# Substitutions in a minibinder against a Paenibacillus ABC transporter

The starting design was a 70-residue minibinder modelled against an ABC transporter from Paenibacillus, possibly a single domain of it.

Target sequence: MMNDPVLEVSGLTKLFRSGRGIQEMNLTVGEGEIYGLFGPNGAGKTTLLKLVTGLIPAAGGQVRWFGHSLEDEYEEAMKRVGCVLEAGSTYGYLTAREQLEQVRRHYPGLAAARMDEVLELTGLRPYAGEKTRGFSLGMKQRLALAAALLPRPAFVLLDEPTNGLDIEGILEIRRVIRQLAAEEGVTFLISSHLIGEMEQVCSRAGVLLGGRLVLEGTVPDLLREYGSLEAMYLAAAGRPLREGA

Starting design: MEEIVLTVKDEDLVDLYSLARKTARDIEKDLNLELFDVAEEIGLDKTYSFIFDFARPNGEEVRVRLNITD

In silico complex, binder last:
Amino acid sequence: MMNDPVLEVSGLTKLFRSGRGIQEMNLTVGEGEIYGLFGPNGAGKTTLLKLVTGLIPAAGGQVRWFGHSLEDEYEEAMKRVGCVLEAGSTYGYLTAREQLEQVRRHYPGLAAARMDEVLELTGLRPYAGEKTRGFSLGMKQRLALAAALLPRPAFVLLDEPTNGLDIEGILEIRRVIRQLAAEEGVTFLISSHLIGEMEQVCSRAGVLLGGRLVLEGTVPDLLREYGSLEAMYLAAAGRPLREGA
Amino acid sequence: MEEIVLTVKDEDLVDLYSLARKTARDIEKDLNLELFDVAEEIGLDKTYSFIFDFARPNGEEVRVRLNITD
Repeated sequence: MMNDPVLEVSGLTKLFRSGRGIQEMNLTVGEGEIYGLFGPNGAGKTTLLKLVTGLIPAAGGQVRWFGHSLEDEYEEAMKRVGCVLEAGSTYGYLTAREQLEQVRRHYPGLAAARMDEVLELTGLRPYAGEKTRGFSLGMKQRLALAAALLPRPAFVLLDEPTNGLDIEGILEIRRVIRQLAAEEGVTFLISSHLIGEMEQVCSRAGVLLGGRLVLEGTVPDLLREYGSLEAMYLAAAGRPLREGA
Repeated sequence: MEEIVLTVKDEDLVDLYSLARKTARDIEKDLNLELFDVAEEIGLDKTYSFIFDFARPNGEEVRVRLNITD
């Protein structure tokens, strides 16, 4: 018996005037999974994340979070979902704590001590009083994740969490994602066009091409079948494997 | 380029995404615009912000910045 899904996407469709978008998307993410959604820029990854959070309205289909309809029960659906969409922007004048306080104020009864907890979870506790002007892009990304963790979500959406990061930033964000899943029980849906960077953290993966999910599976099965998630991606895109790797 | 700035107080301390979603849906409906992008940021005055990019029927783009204060 499979675990009950925590995200269910059925027939989700949104076509923009350009003709791009999401077409008849079906996607299920189960409790405890780290689902990697891979594809080139422009394939619809960010659009899908904005559709499942309701930030962009769908033309058709349904989204359910924890059994609640996104359209009919938005607040119930989303109350356990945290989002980091398109790498958080910060102003360098604010300290990390000040930025978290701006988010915390919108959650009545959320204790100030929670800010220290999320800073610890993301490896930012020593930098809490420092202005974010001095933060690397990887530190800014982890701060955005810390903000999303404030209300103790059961599910976190991440859009391109490793994009633009140096090696150390990539290693650190992957460590944080793995720890949150293992130690806090957080379920993830993560978009990326950098499939090799996310292979070590994902438990399931899917490939989005031209607004459609064309292949998916558990990472162990995909590695057994293709040898790597990169090879899986190339096969899904109709390209032969590159030699010399 | 057309950019509109809205500032609202979150007097009921509702979920930020719920407020952003409602605002964008009201703009699409009331102004006959199509939302095609949204981004988040924390503003200079410590406000939480959503930046919406809409298209008019003729293809012109309109940016709306929603600043949310306590």

The binder sat mainly on its first helix and second strand. The helix lay against target L55, E71, Y74, E75 and H106. The strand ran from target K14, F16 and R17, past K50, to Y91 and Q102. All structures and outcomes were computed, and none was measured experimentally. Each trial altered the incumbent, the best design up to that point.

## Trial 1: R65K

Binder R65, on strand 4, had no lasting contact with the target. With R65K, the complex was predicted to be about as stable as before, and the incumbent stayed. Lysine made no steady contact either, which probably explains the tolerance.

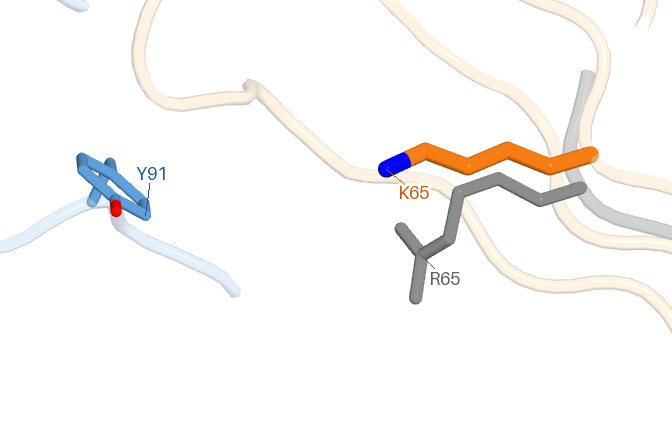
R65K near target Y91, with the old side chain in gray, the new one in orange and the target in blue. Here and below, any dashes link polar atoms that lie close in one sampled model; the text counts only contacts that most of the models share.

## Trial 2: E34L

Binder E34, on strand 2, formed salt bridges with target K14 and R17. The E34L substitution reduced predicted affinity. The variant could not be placed reliably, plausibly because leucine offers no charge to this basic patch.

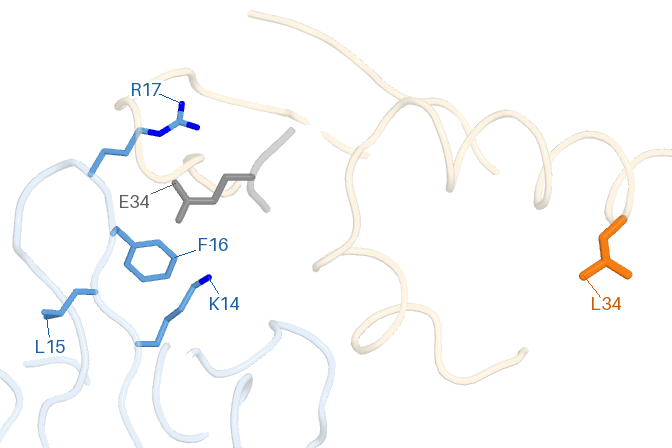
E34L, laid onto the earlier design's pose, with target K14, L15, F16 and R17.

## Trial 3: L13N and R25N

On the binder's helix, L13 touched target H106, while R25 lay against target P57 and hydrogen-bonded to the backbone of target G54. For L13N with R25N, the model indicated impaired binding. The binder's placement became uncertain. Losing leucine's nonpolar surface or arginine's reach could have been responsible.

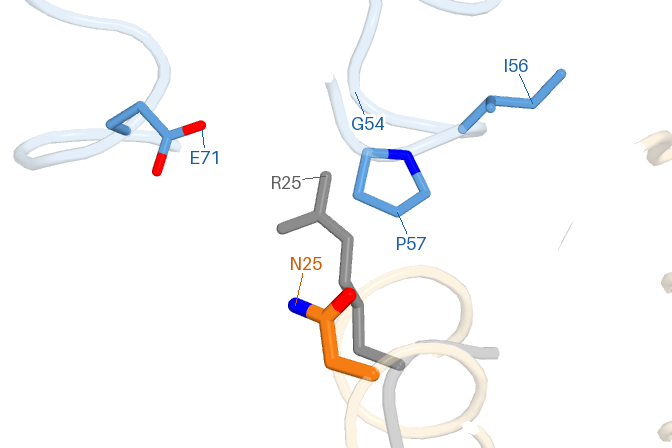
R25N with target G54, I56, P57 and E71.

## Trial 4: S18N

Binder S18, in the helix, touched target Y74 and E75 and hydrogen-bonded to the latter. Our model suggested that S18N enhanced recognition of the target, and the variant became the incumbent. Asparagine kept only the Y74 contact, and binder R25 lost its hydrogen bond to target G54, so the contacts did not explain the gain.

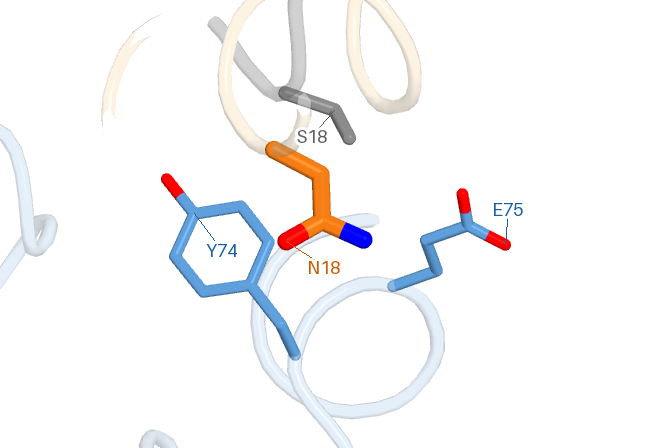
S18N beside target Y74 and E75.

## Trial 5: R21N

Binder R21, a helical turn further on, rested against target G54 and Y74 and formed a salt bridge with target E71. With R21N, the complex was predicted to be far less stable. No dependable arrangement emerged, probably because short, neutral asparagine could replace neither the packing nor the charge pair.

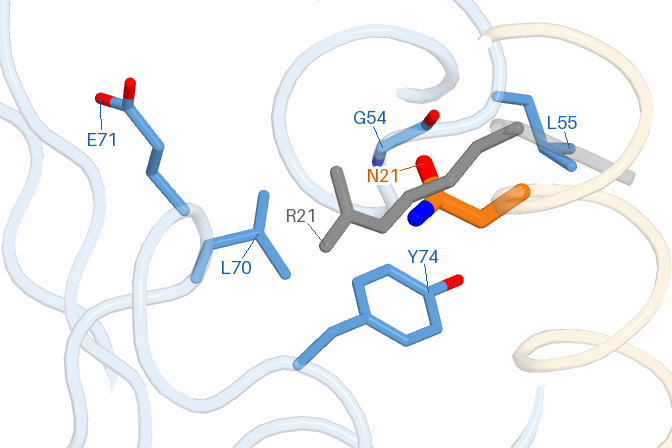
R21N among target G54, L55, L70, E71 and Y74.

## Trial 6: Y17A and F36Y

Binder Y17, in the helix, contacted target L55 and Y74, and binder F36, on strand 2, met target F16. Together, Y17A and F36Y greatly reduced predicted affinity, leaving the binding mode unresolved. Alanine may have opened a cavity, or the added hydroxyl may have suited a nonpolar contact poorly. Neither was tested alone.

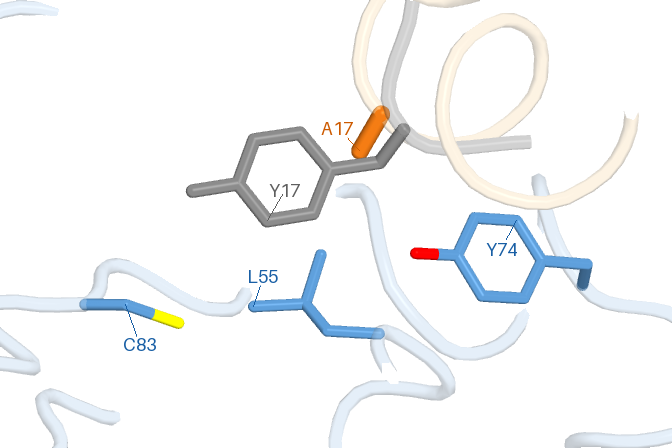
Y17A with target L55, Y74 and C83.

## Trial 7: E11F and D15S

Binder E11, in the loop before the helix, grazed target H106, and binder D15, in the helix, sat near the similarly charged target E75. For E11F with D15S, the model indicated greatly improved binding, and both joined S18N in the incumbent.

F11 lay against target H106, S15 hydrogen-bonded to target E75, and binder V14 gained contact with target Y74. Aromatic packing and relief of charge repulsion were both plausible causes, though their shares could not be separated.

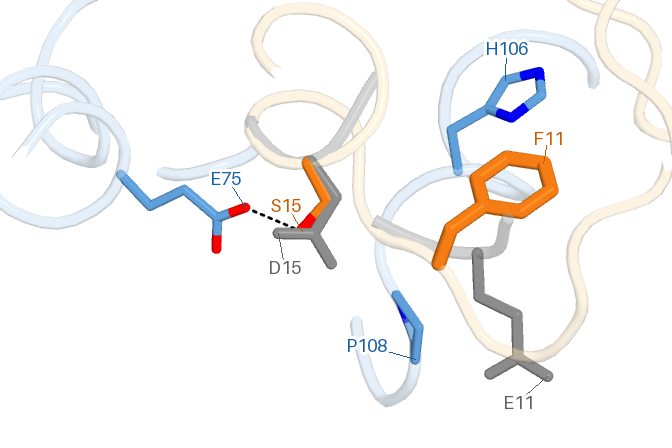
E11F and D15S with target E75, H106 and P108.

## Trial 8: N18V

In the new incumbent, binder N18 touched target Y74 and E75 and hydrogen-bonded to E75. Our model suggested that N18V severely hindered recognition. Valine touched both residues but lost the hydrogen bond. That loss, or the poor fit of a beta-branched residue in a helix, may have been the cause.

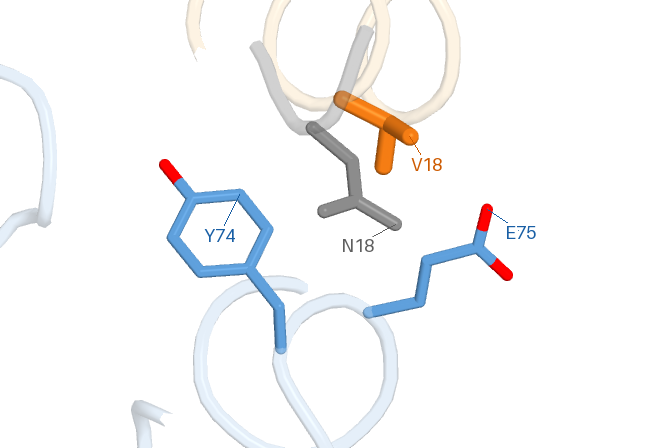
N18V beside target Y74 and E75.

## Trial 9: R21N

Binder R21 still contacted target G54 and Y74 and paired with target E71. With R21N in this background, the complex was expected to be much less stable. As in trial 5, the binder could not be positioned with confidence, suggesting that F11 and S15 did not make up for the arginine.

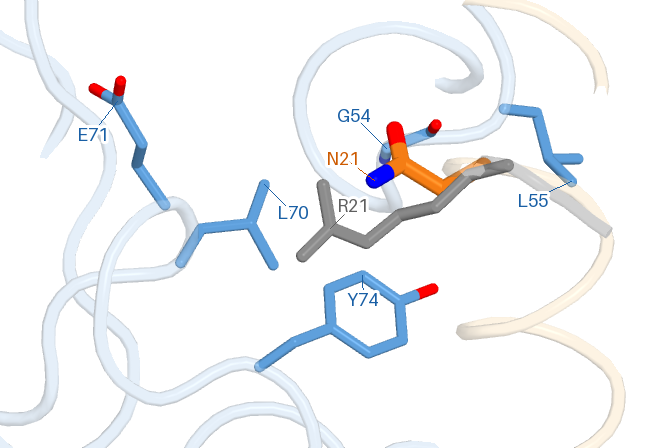
R21N with target G54, L55, L70, E71 and Y74.

## Trial 10: R25I and L44Y

Binder R25 now formed a salt bridge with target E71, and binder L44, on strand 2, touched target Y91 and Q102. The R25I and L44Y substitutions sharply reduced predicted affinity.

I25 met target P57 instead, and Y44 met target Y93. The salt bridge from binder E34 to target K14 also disappeared. Lost charge pairing or a shift forced by the larger ring could have contributed.

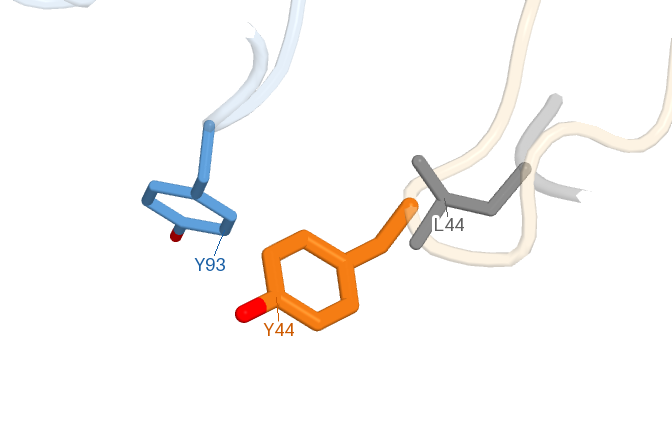
L44Y near target Y93, with the old binder laid onto the new pose.

## Trial 11: N18Y

Binder N18 lay against target Y74 and E75, with a hydrogen bond to E75. Model output for N18Y pointed to strongly impaired binding. Tyrosine retained only the Y74 contact, and binder D37 came close to the like charge of target E86. The ring was perhaps too bulky to preserve the polar contact.

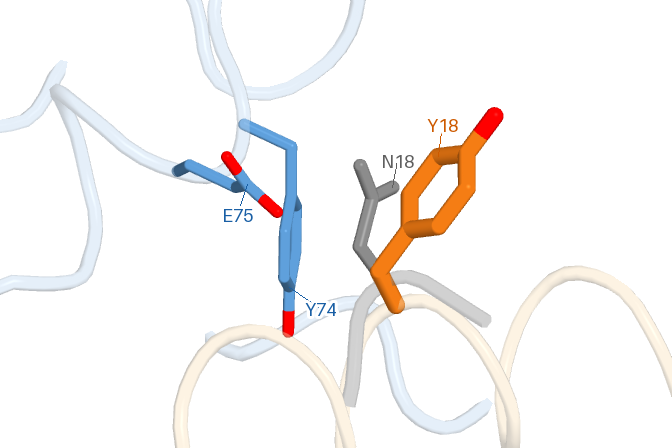
N18Y beside target Y74 and E75.

## Trial 12: R56Y

Binder R56, on strand 3, only brushed target R17. Our model suggested that R56Y left recognition essentially unaffected, so the incumbent was retained. Tyrosine's contact was equally faint, as would be expected at the edge of an interface.

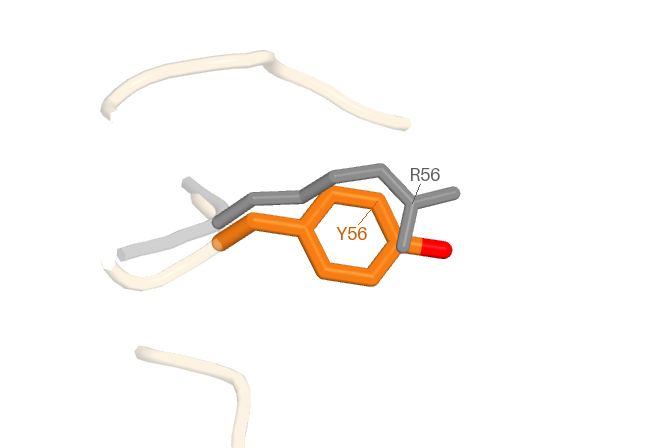
R56Y, with no target residue near enough to draw.

## Trial 13: N18L and Y48H

Binder N18 hydrogen-bonded to target E75 beside Y74, and binder Y48, on strand 3, leaned on target H106. With N18L and Y48H, the complex was predicted to be far less stable.

Leucine kept the packing without the hydrogen bond. H48 scarcely reached target H106, and binder L16 lost contact with it. Either site could have accounted for the decline.

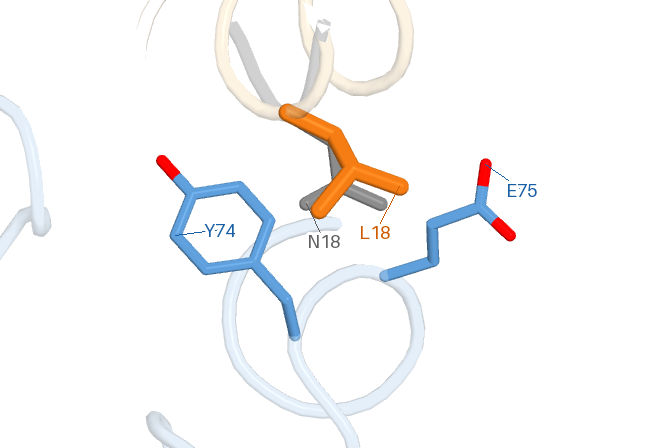
N18L beside target Y74 and E75.

## Trial 14: I42L and F50Q

Binder I42, on strand 2, touched target Q102 and V103 and made a backbone hydrogen bond to target Y91. Binder F50, on strand 3, skimmed target L55. The I42L and F50Q substitutions greatly lowered predicted affinity, and no reliable complex was obtained. Leucine's shape may have fitted poorly, or polar glutamine may have disturbed the binder's own packing.

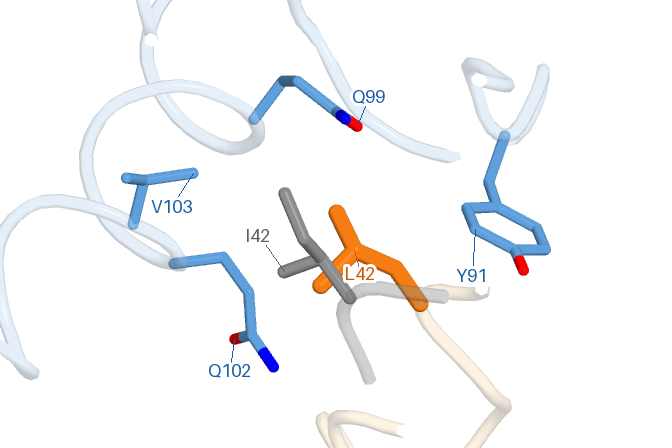
I42L with target Y91, Q99, Q102 and V103.

## Trial 15: Y17F and I42F

Binder Y17 contacted target L55 and Y74, and binder I42 contacted target Y91, Q102 and V103. For Y17F with I42F, the model indicated impaired binding.

F17 kept the same partners. F42 kept the backbone hydrogen bond and the V103 contact but traded target Q102 for H106, which binder L16 no longer touched. Crowding there was one possible cause, and the missing tyrosine hydroxyl another.

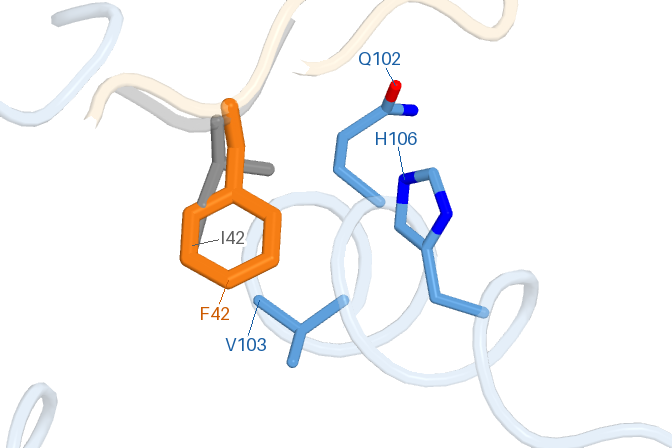
I42F with target Q102, V103 and H106.

## Trial 16: V14K and N18I

Binder V14, in the helix, nestled against target Y74, E75 and M78, near the hydrogen bond from binder N18 to E75. Our model suggested that V14K with N18I severely hindered recognition.

The lysine merely grazed target Y107. I18 touched target Y74 and E75, but neither it nor binder S15 hydrogen-bonded to E75. Both lost packing and lost polar contacts may have mattered.

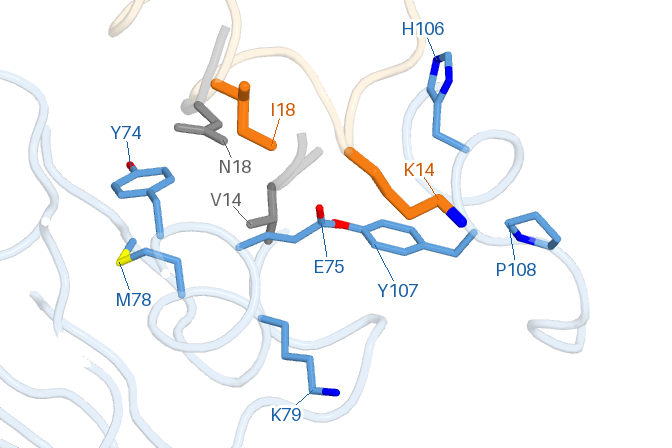
V14K and N18I with target Y74, E75, M78, K79, H106, Y107 and P108.

## Trial 17: V38I and F50I

Binder V38, on strand 2, touched target K50 and L55 and made a backbone hydrogen bond to K50. Binder F50 lightly contacted target L55. With V38I and F50I, the complex was predicted to be much less stable, and its geometry was uncertain. The extra bulk of I38 may have crowded the site, or the binder may have needed the F50 ring for internal support.

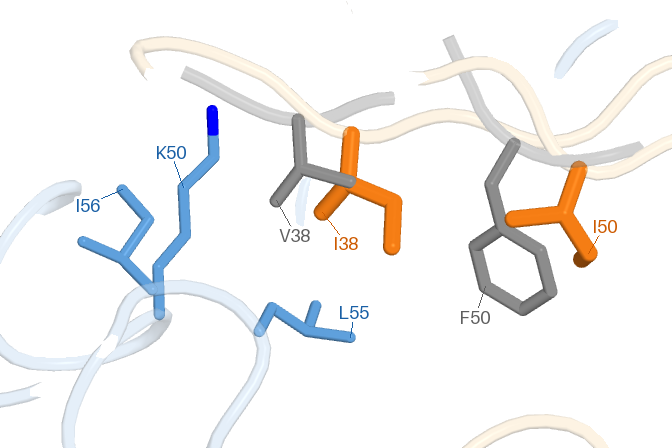
V38I and F50I with target K50, L55 and I56.

## The overall best design

The best design came from trial 7 and carried E11F, D15S and S18N. Its predicted binding ranked far above that of the start, and its interface was modelled with confidence.

Final sequence: MEEIVLTVKDFDLVSLYNLARKTARDIEKDLNLELFDVAEEIGLDKTYSFIFDFARPNGEEVRVRLNITD

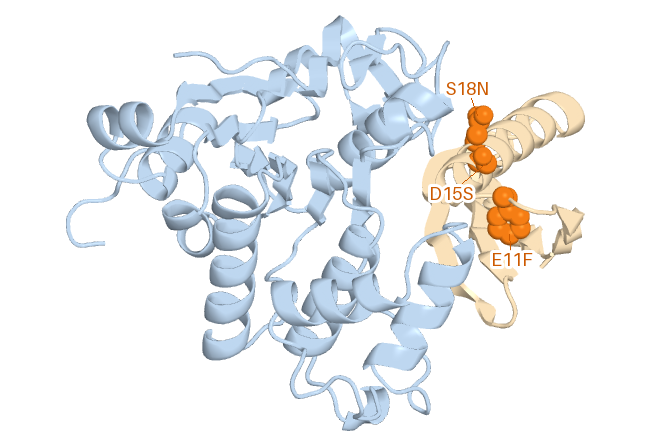
The final complex, with the target in pale blue, the binder in pale orange and side chains that differ from the start as orange spheres.

## What this target wants from a binder

The predictions favored a binder helix that surrounded target Y74 with nonpolar V14, aromatic Y17 and long, basic R21, which also paired with target E71. Facing target E75, they favored compact, neutral hydrogen-bonding residues: serine at binder position 15 and asparagine at 18. Around target H106, the best design placed binder F11, L16 and Y48, although F11 and S15 were only tested together.

Along strand 2, the favored arrangement set acidic binder E34 against the target's basic patch, followed by nonpolar F36, V38, I42 and L44. Evidence for those nonpolar residues, and for binder V14, Y17, R25, Y48 and F50, came only from paired substitutions.

The clearest changes to avoid were removing the charge at binder E34, shortening R21 to a neutral residue, and putting a hydrophobic or bulky side chain at position 18. Binder positions 56 and 65 tolerated the substitutions tried but offered no predicted gain.